User: Here is the target, an EthD domain-containing protein: MTKAMFTLYRRTDMSGDQFRDYWQNTHALIAVKMPGLKKYVQNHALATEEGEPPIAGIAEVYFDSVETMQDALSSPEGEAAIADLQNFTDAEKTTTVVVDEVEVV

Here is the starting nanobody: QVQLVESGGGLVQAGGSLRLSCAASERLGRFMAYGWFRQAPGKEREFVAAISGIGGRTDYADSVKGRFTISRDNNKNTISLQMNSLKPEDTAVYYCAAGLSSYDLRDEEYYDHWGQGTQVTVSS

The predicted pose of the binder on its target:
Amino acid sequence: MTKAMFTLYRRTDMSGDQFRDYWQNTHALIAVKMPGLKKYVQNHALATEEGEPPIAGIAEVYFDSVETMQDALSSPEGEAAIADLQNFTDAEKTTTVVVDEVEVV
Amino acid sequence: QVQLVESGGGLVQAGGSLRLSCAASERLGRFMAYGWFRQAPGKEREFVAAISGIGGRTDYADSVKGRFTISRDNNKNTISLQMNSLKPEDTAVYYCAAGLSSYDLRDEEYYDHWGQGTQVTVSS
Repeated sequence: MTKAMFTLYRRTDMSGDQFRDYWQNTHALIAVKMPGLKKYVQNHALATEEGEPPIAGIAEVYFDSVETMQDALSSPEGEAAIADLQNFTDAEKTTTVVVDEVEVV
Repeated sequence: QVQLVESGGGLVQAGGSLRLSCAASERLGRFMAYGWFRQAPGKEREFVAAISGIGGRTDYADSVKGRFTISRDNNKNTISLQMNSLKPEDTAVYYCAAGLSSYDLRDEEYYDHWGQGTQVTVSS
């Protein structure tokens, strides 16, 4: 199964709680509309005693193939999800990799 | 399959400017990274500049930083390279490329699709 992983950075003008709330309750509703999306996982980085971590989280989006993923991300729904990143992330720092997941256990 | 076609190359005097354009046959959101690479005669191809497909993150080779600007236009499906303060050392064939990773924008191994190139010649 094809997966894209997005490394997300919090905007410096938002608290960690504001970032997590927006991602879970606003952005997720936009992102799940992407055509062909099989699974959407939000990995929220845990705050420590030193404060909020540099990487705020990792989003994982699952598709049947690279082509289905490309179709979804370039669709109106995919473009809307990408455009929404600026509302809660430092989008200029976002990185993406496309992977084949191998479950070892 | 995506096709990438470069244009805007030519002959220019040192200190001049050129704007390269790369036309993509598909929407730009289908790829995670777009890059410009260049190859001078007798040298290996080297990284020039890149922009992520998502989020607009950019990276530049040290030799062009502050002089070159990469940009993308999703409506025209184009990636552009504005080249200012050109030097004879910038003389090369410039290639546009697209790939499925924006983790390391400089590494040409992450780029799967390449244009045919456009010649830039900077005379002293």

Where do they meet?

Expert: All structures and binding effects here come from computation, not experiment. Numbering runs sequentially along each chain, with no antibody scheme.

The site combines helices and strands. In the binder's CDR1, Arg27 forms a salt bridge with target Glu79, while Arg30 pairs with target Asp71 and hydrogen-bonds to Gln70. In CDR2, Ile54 rests against target Phe6 and Ile82. In CDR3, Leu100 leans on target Gln70, and Ser102 hydrogen-bonds to the backbone of target Thr96.

User: Would you expect I54Q with G55A to help this binder engage the target?

Expert: No, predicted engagement seems unaffected, so the parent sequence stays. Binder Gln54 still meets target Ile82 but gives up Phe6, and Ala55 lacks glycine's backbone hydrogen bond to target Glu92. The contacts don't explain why these losses cost so little.

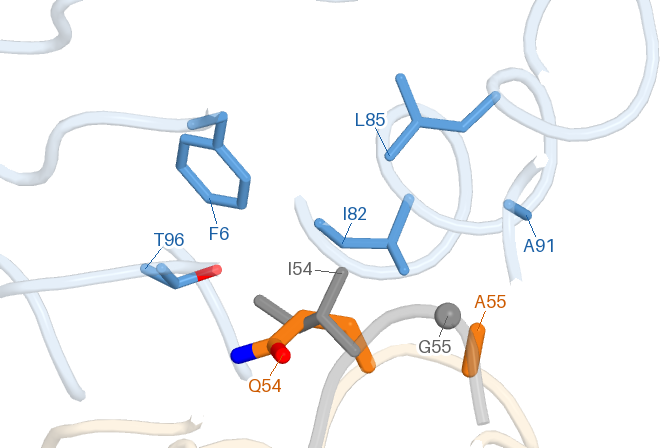
I54Q and G55A near target Phe6, Ile82 and Ala91, with old side chains gray, new ones orange and target residues blue. In every panel, a dashed line is a polar contact in that particular model; the discussion ignores those that don't recur across predictions.

User: How do G29F and R30S together affect recognition of the target?

Expert: Predicted recognition suffers. Binder Phe29 lies against target Ser74, and Ser30 trades arginine's bonds with target Gln70 and Asp71 for a hydrogen bond to Glu79 and contact with Ile82. Losing the salt bridge may be the cost, though this mutant cannot separate the edits.

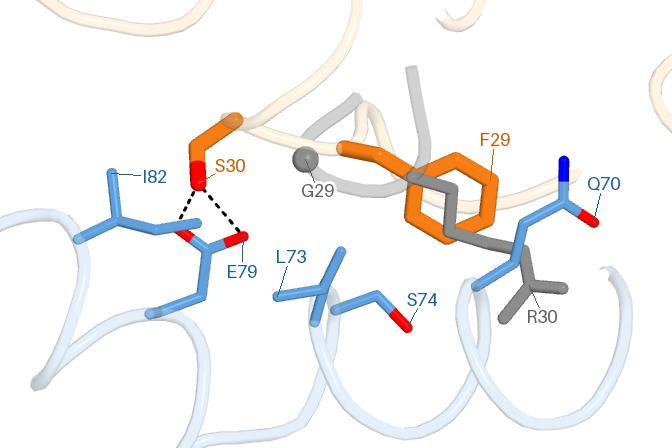
G29F and R30S near target Gln70, Ser74 and Glu79, with the old binder laid onto the new pose.

User: L100G: keep or toss, binding-wise?

Expert: Toss; predicted binding worsens sharply. Binder Leu100 sits against target Gln70, and with glycine there the binder has no reliable placement. Glycine removes a nonpolar side chain and adds flexibility, either of which could unsettle CDR3.

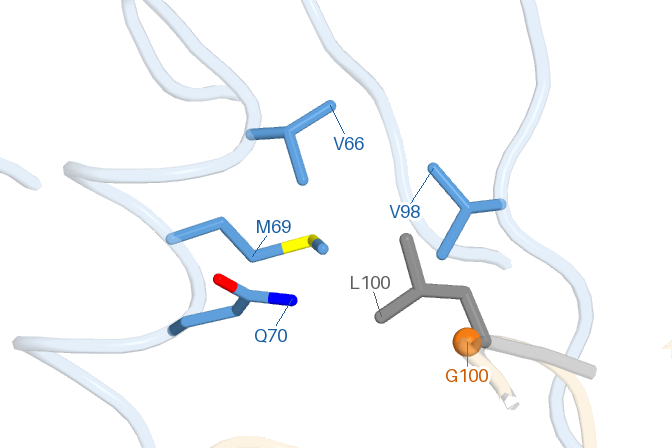
L100G beside target Val66, Met69, Gln70 and Val98.

User: Is the M32L mutant predicted to improve on the parent sequence?

Expert: No, it is roughly equal, and it isn't carried forward. Binder Leu32 covers target Thr96 as methionine does, suggesting that either nonpolar side chain serves. Elsewhere, binder Ser101 gains a hydrogen bond to that threonine's backbone, while Arg57 leaves target Lys93.

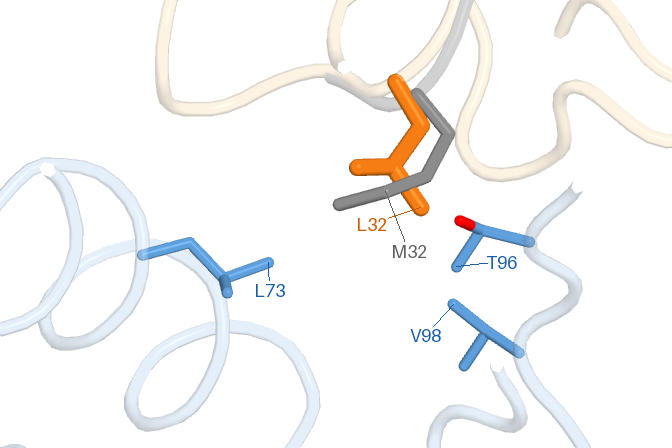
M32L beside target Leu73, Thr96 and Val98.

User: True or false: G55Y with R57A would cost the binder some binding.

Expert: False; modelled binding is retained, and the parent sequence stands. Binder Tyr55 exchanges a backbone hydrogen bond to target Glu92 for packing against Gln86 and Ala91. Binder Ala57 keeps contact with target Glu92 but not Lys93. The gains and losses plausibly cancel.

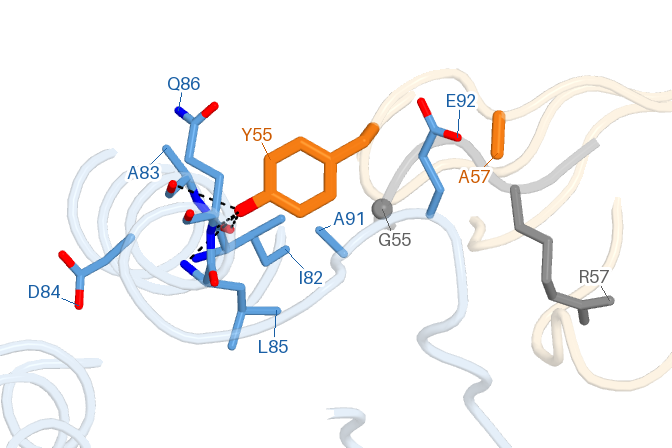
G55Y and R57A near target Gln86, Ala91 and Glu92.

User: Would you expect I54R to help engagement?

Expert: No, it should hinder engagement, and the mutant's predicted position is uncertain. Binder Ile54 faces target Phe6 and Ile82, a greasy patch. Since neutral glutamine is tolerated in the earlier pair, arginine's charge or length is the likelier problem than polarity alone.

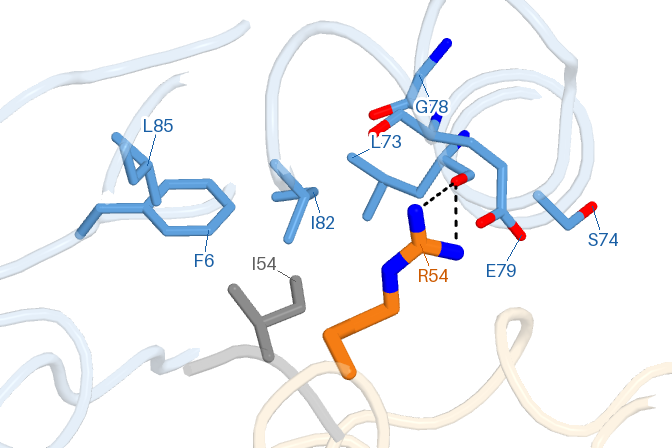
I54R near target Phe6, Ile82 and Leu85.

User: Help me understand the effect of G29M on recognition.

Expert: Recognition is predicted to suffer badly. Binder Gly29 only grazes target Leu73 and Ser74, and with methionine no dependable binding arrangement emerges. A long side chain may be awkward in this part of the loop, but the contacts don't establish a cause.

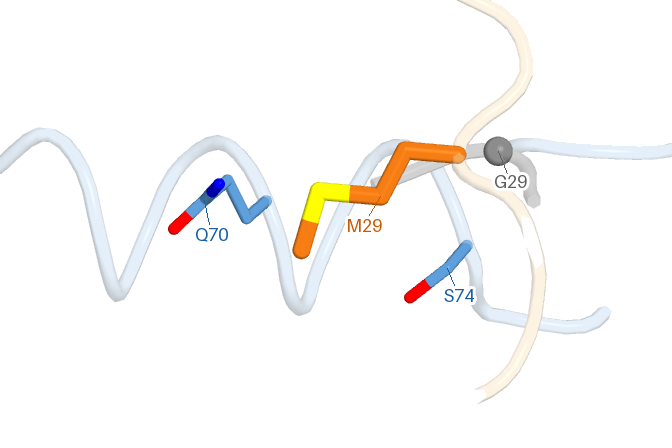
G29M near target Gln70 and Ser74, with the mutant laid onto the parent's pose.

User: L100Y: keep or toss?

Expert: Either. Predicted binding is about the same, so the parent sequence keeps leucine. Binder Tyr100 reaches target Val66 and Val98 as well as Gln70, so there seems to be room for a ring. However, binder Arg27 loses its salt bridge and Arg30 some of its hold on target Gln70, perhaps offsetting the extra packing.

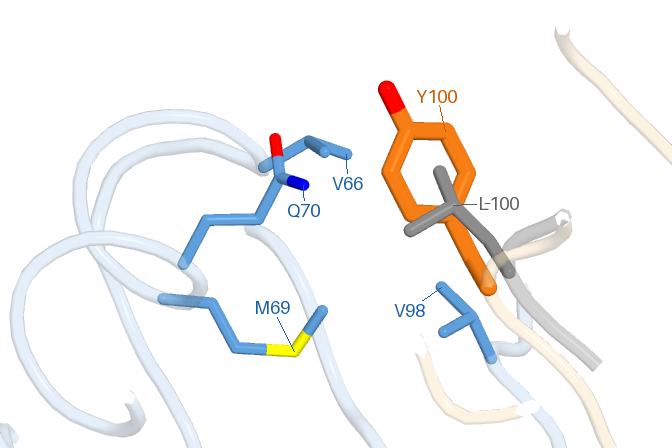
L100Y beside target Val66, Met69, Gln70 and Val98.

User: Is R30G with F31H predicted to be an improvement?

Expert: No, a large step backward, with no trustworthy placement on the target. Binder Phe31 only brushes target Gln70, whereas Arg30 bonds to both Gln70 and Asp71. That makes the missing arginine the stronger suspect, although histidine could contribute.

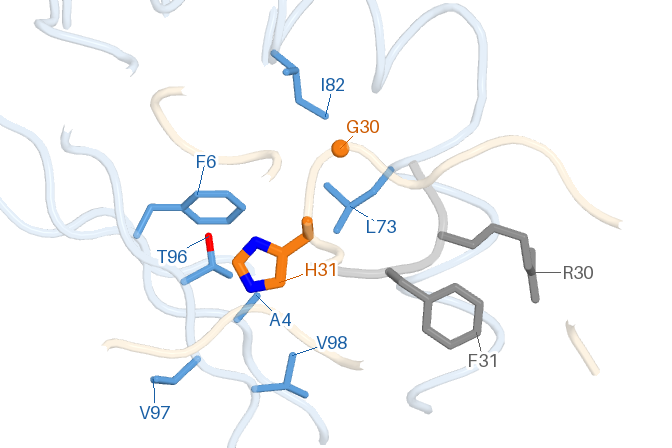
R30G and F31H near target Phe6, Leu73 and Thr96, with the mutant laid onto the parent's pose.

User: True or false: F31S with L100S would cost some binding.

Expert: True, much of the predicted binding is lost, and the pose becomes unclear. Two nonpolar binder side chains near target Gln70 become small and polar. This echoes L100G, though the share due to F31S is unknown.

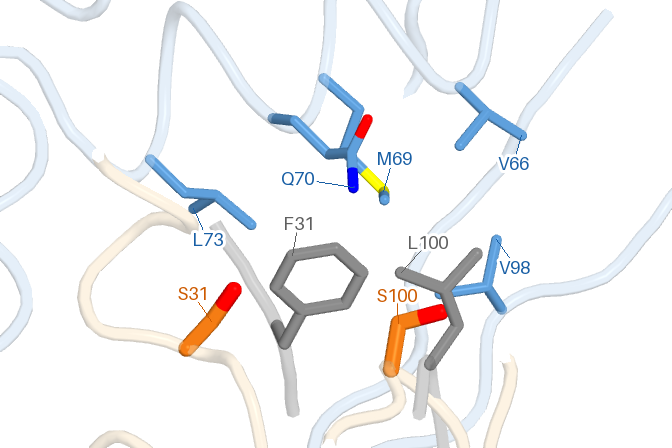
F31S and L100S near target Val66, Gln70 and Leu73, with the mutant laid onto the parent's pose.

User: Would you expect G29S with R57N to help the binder engage?

Expert: Yes, it is predicted to help, and this mutant becomes the parent sequence. Binder Ser29 adds a hydrogen bond to target Glu79, whose carboxylate suits a small hydroxyl. Binder Asn57 replaces arginine's packing against target Glu92 and Lys93 with a backbone-to-backbone hydrogen bond to Glu92. These bonds may outweigh one that binder Arg30 loses to target Gln70, but neither edit can take sole credit.

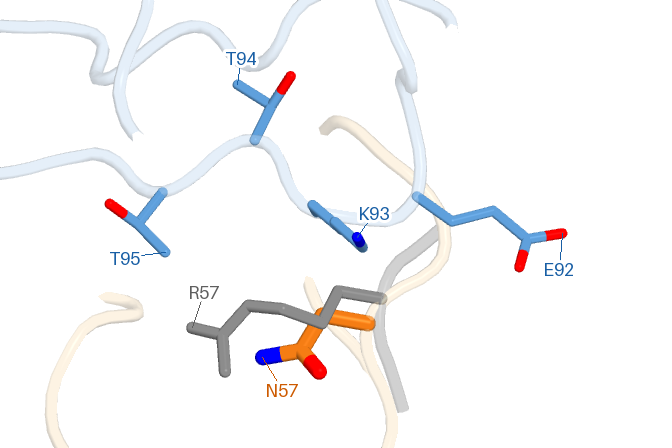
R57N beside target Glu92, Lys93 and Thr94.

User: What do S29V and G56T do to recognition?

Expert: Modelled recognition suffers greatly. Binder Val29 cannot make serine's hydrogen bond to target Glu79 and meets Gln70 instead, while Thr56 bonds to target Glu92. The binder shifts, losing Arg27's salt bridge and Arg30's backbone hydrogen bond to target Gln70. The new contacts apparently cannot repay that disruption of CDR1.

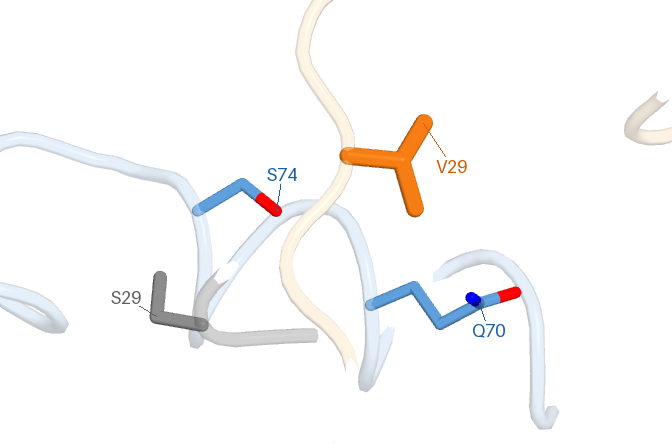
S29V near target Gln70 and Ser74, with the old binder laid onto the new pose.

User: R27Y: keep or toss, binding-wise?

Expert: Toss; computed binding worsens. Binder Tyr27 still touches target Ser74 but loses arginine's packing and salt bridge with Glu79. An uncharged ring is probably a poor substitute opposite this acidic residue.

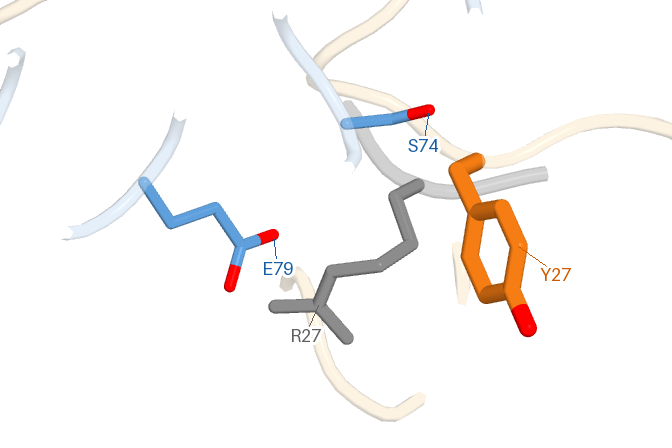
R27Y beside target Ser74 and Glu79.

User: Is S101N predicted to improve on the parent sequence?

Expert: Yes, an improvement, and the edit is carried forward. Binder Ser101 has no consistent target contact, while the longer Asn101 just reaches target Thr96 and Val97. It may fit the strand better, but such light contact doesn't fully explain the gain.

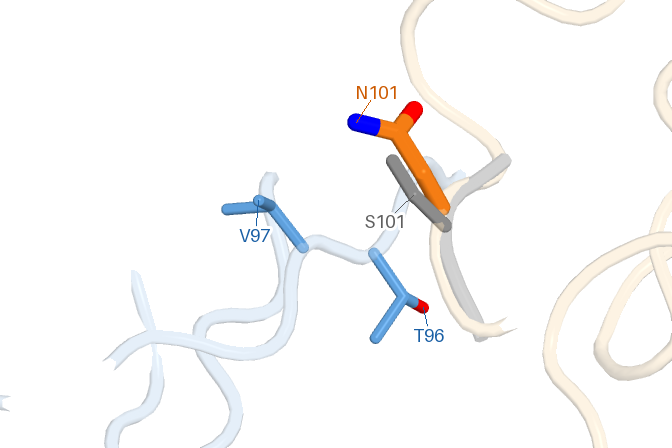
S101N beside target Thr96 and Val97.

User: True or false: I54V with L100N would cost some binding.

Expert: True, predicted binding falls steeply. The shorter binder Val54 keeps target Ile82 but loses Phe6. Binder Asn100 hydrogen-bonds to target Gln70, replacing leucine's light contacts across a largely nonpolar patch that includes Val66, Met69 and Val98. Binder Arg30 also loses its backbone bond to target Gln70. Reduced nonpolar coverage at either edited position could be responsible.

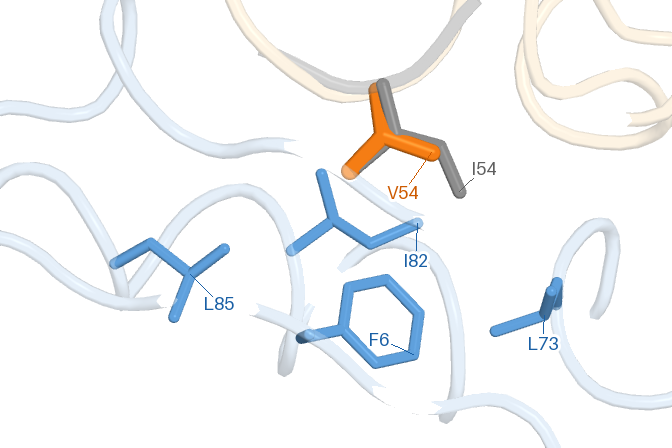
I54V near target Phe6, Leu73, Ile82 and Leu85.

User: Would you expect R30L to help engagement?

Expert: No, it is expected to hinder engagement severely, leaving no convincing pose. Binder Arg30 lies along target Gln70 and Ser74 and pairs with Asp71. Leucine has neither its charge nor its reach, and this single edit supports the idea that the arginine is an anchor.

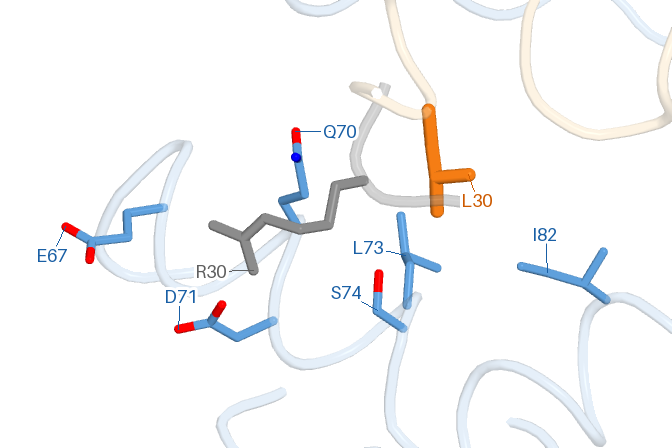
R30L near target Gln70, Asp71 and Ser74.

User: How do G53Y and S102T affect recognition?

Expert: Predicted recognition improves, and both edits enter the parent sequence. Binder Tyr53 rests on target Ile82, where glycine offers no lasting contact. Binder Thr102 preserves serine's hydrogen bonds to the backbone of target Thr96, and threonine generally suits strand-like geometry. Binder Ile54 also gains target Leu85 and Thr94, and Leu100 gains target Met69. Broader packing is a plausible cause, with credit unresolved between the edits.

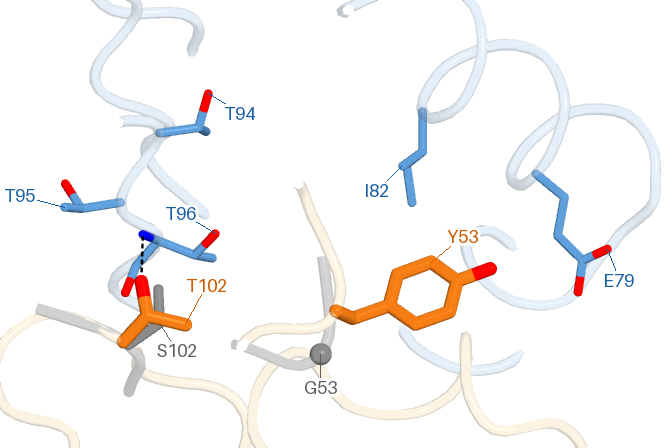
G53Y and S102T near target Ile82, Thr94 and Thr96.

User: Y53S with L100V: keep or toss?

Expert: Toss; predicted binding is far worse. Binder Ser53 loses target Ile82, and Val100 only skims target Met69, Gln70 and Val98, where leucine sits snugly. Binder Thr102 also loses its backbone-to-backbone bond with target Thr96. Shrinking both side chains probably loosens the surrounding interface.

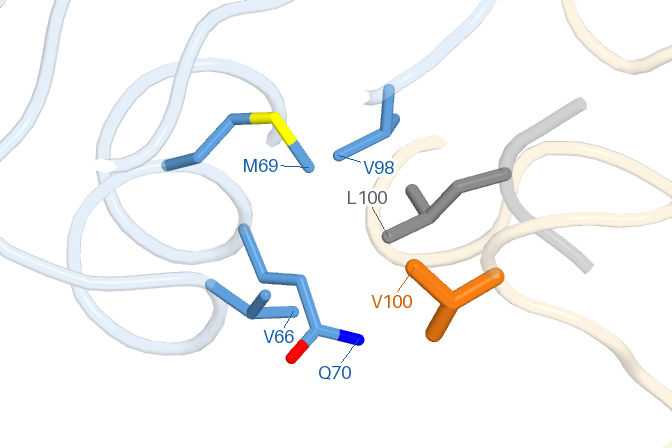
L100V beside target Val66, Met69, Gln70 and Val98.

User: Which design comes out best overall?

Expert: The one carrying G29S, G53Y, R57N, S101N and S102T. It is predicted to be far better than the start, with a confidently modelled interface, though whether it really binds is unknown.

Its sequence is: QVQLVESGGGLVQAGGSLRLSCAASERLSRFMAYGWFRQAPGKEREFVAAISYIGGNTDYADSVKGRFTISRDNNKNTISLQMNSLKPEDTAVYYCAAGLNTYDLRDEEYYDHWGQGTQVTVSS

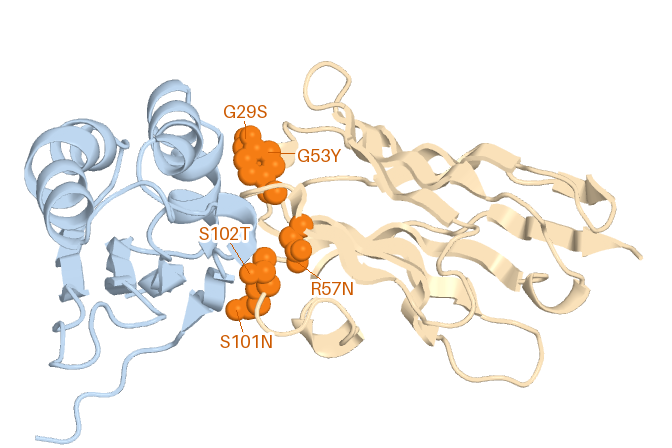
The whole final complex, with the target pale blue, the binder pale orange and side chains that differ from the start as orange spheres.

User: What does this target want from a binder?

Expert: The predictions favor positive charge opposite the acidic helical residues: binder Arg27 for target Glu79, and binder Arg30 for target Asp71. Between the arginines, they favor a small side chain such as Ser29, which also bonds to target Glu79.

They also favor covering two nonpolar patches. Binder Ile54 and Tyr53 serve the one around target Phe6, Ile82 and Leu85. Binder Leu100 serves the one around target Met69 and Val98, where tyrosine is tolerated too. Backbone hydrogen bonds complete the interface, from binder Asn57 to target Glu92 and from binder Thr102 to target Thr96, with Asn101 against target Val97. Ser29, Tyr53, Asn57 and Thr102 each arrive in paired edits, so their separate value is less certain.

On the binder, the predictions argue against removing either CDR1 arginine, putting a nonpolar side chain like methionine at 29, placing arginine at 54, or making position 100 smaller or swapping it for a short polar residue.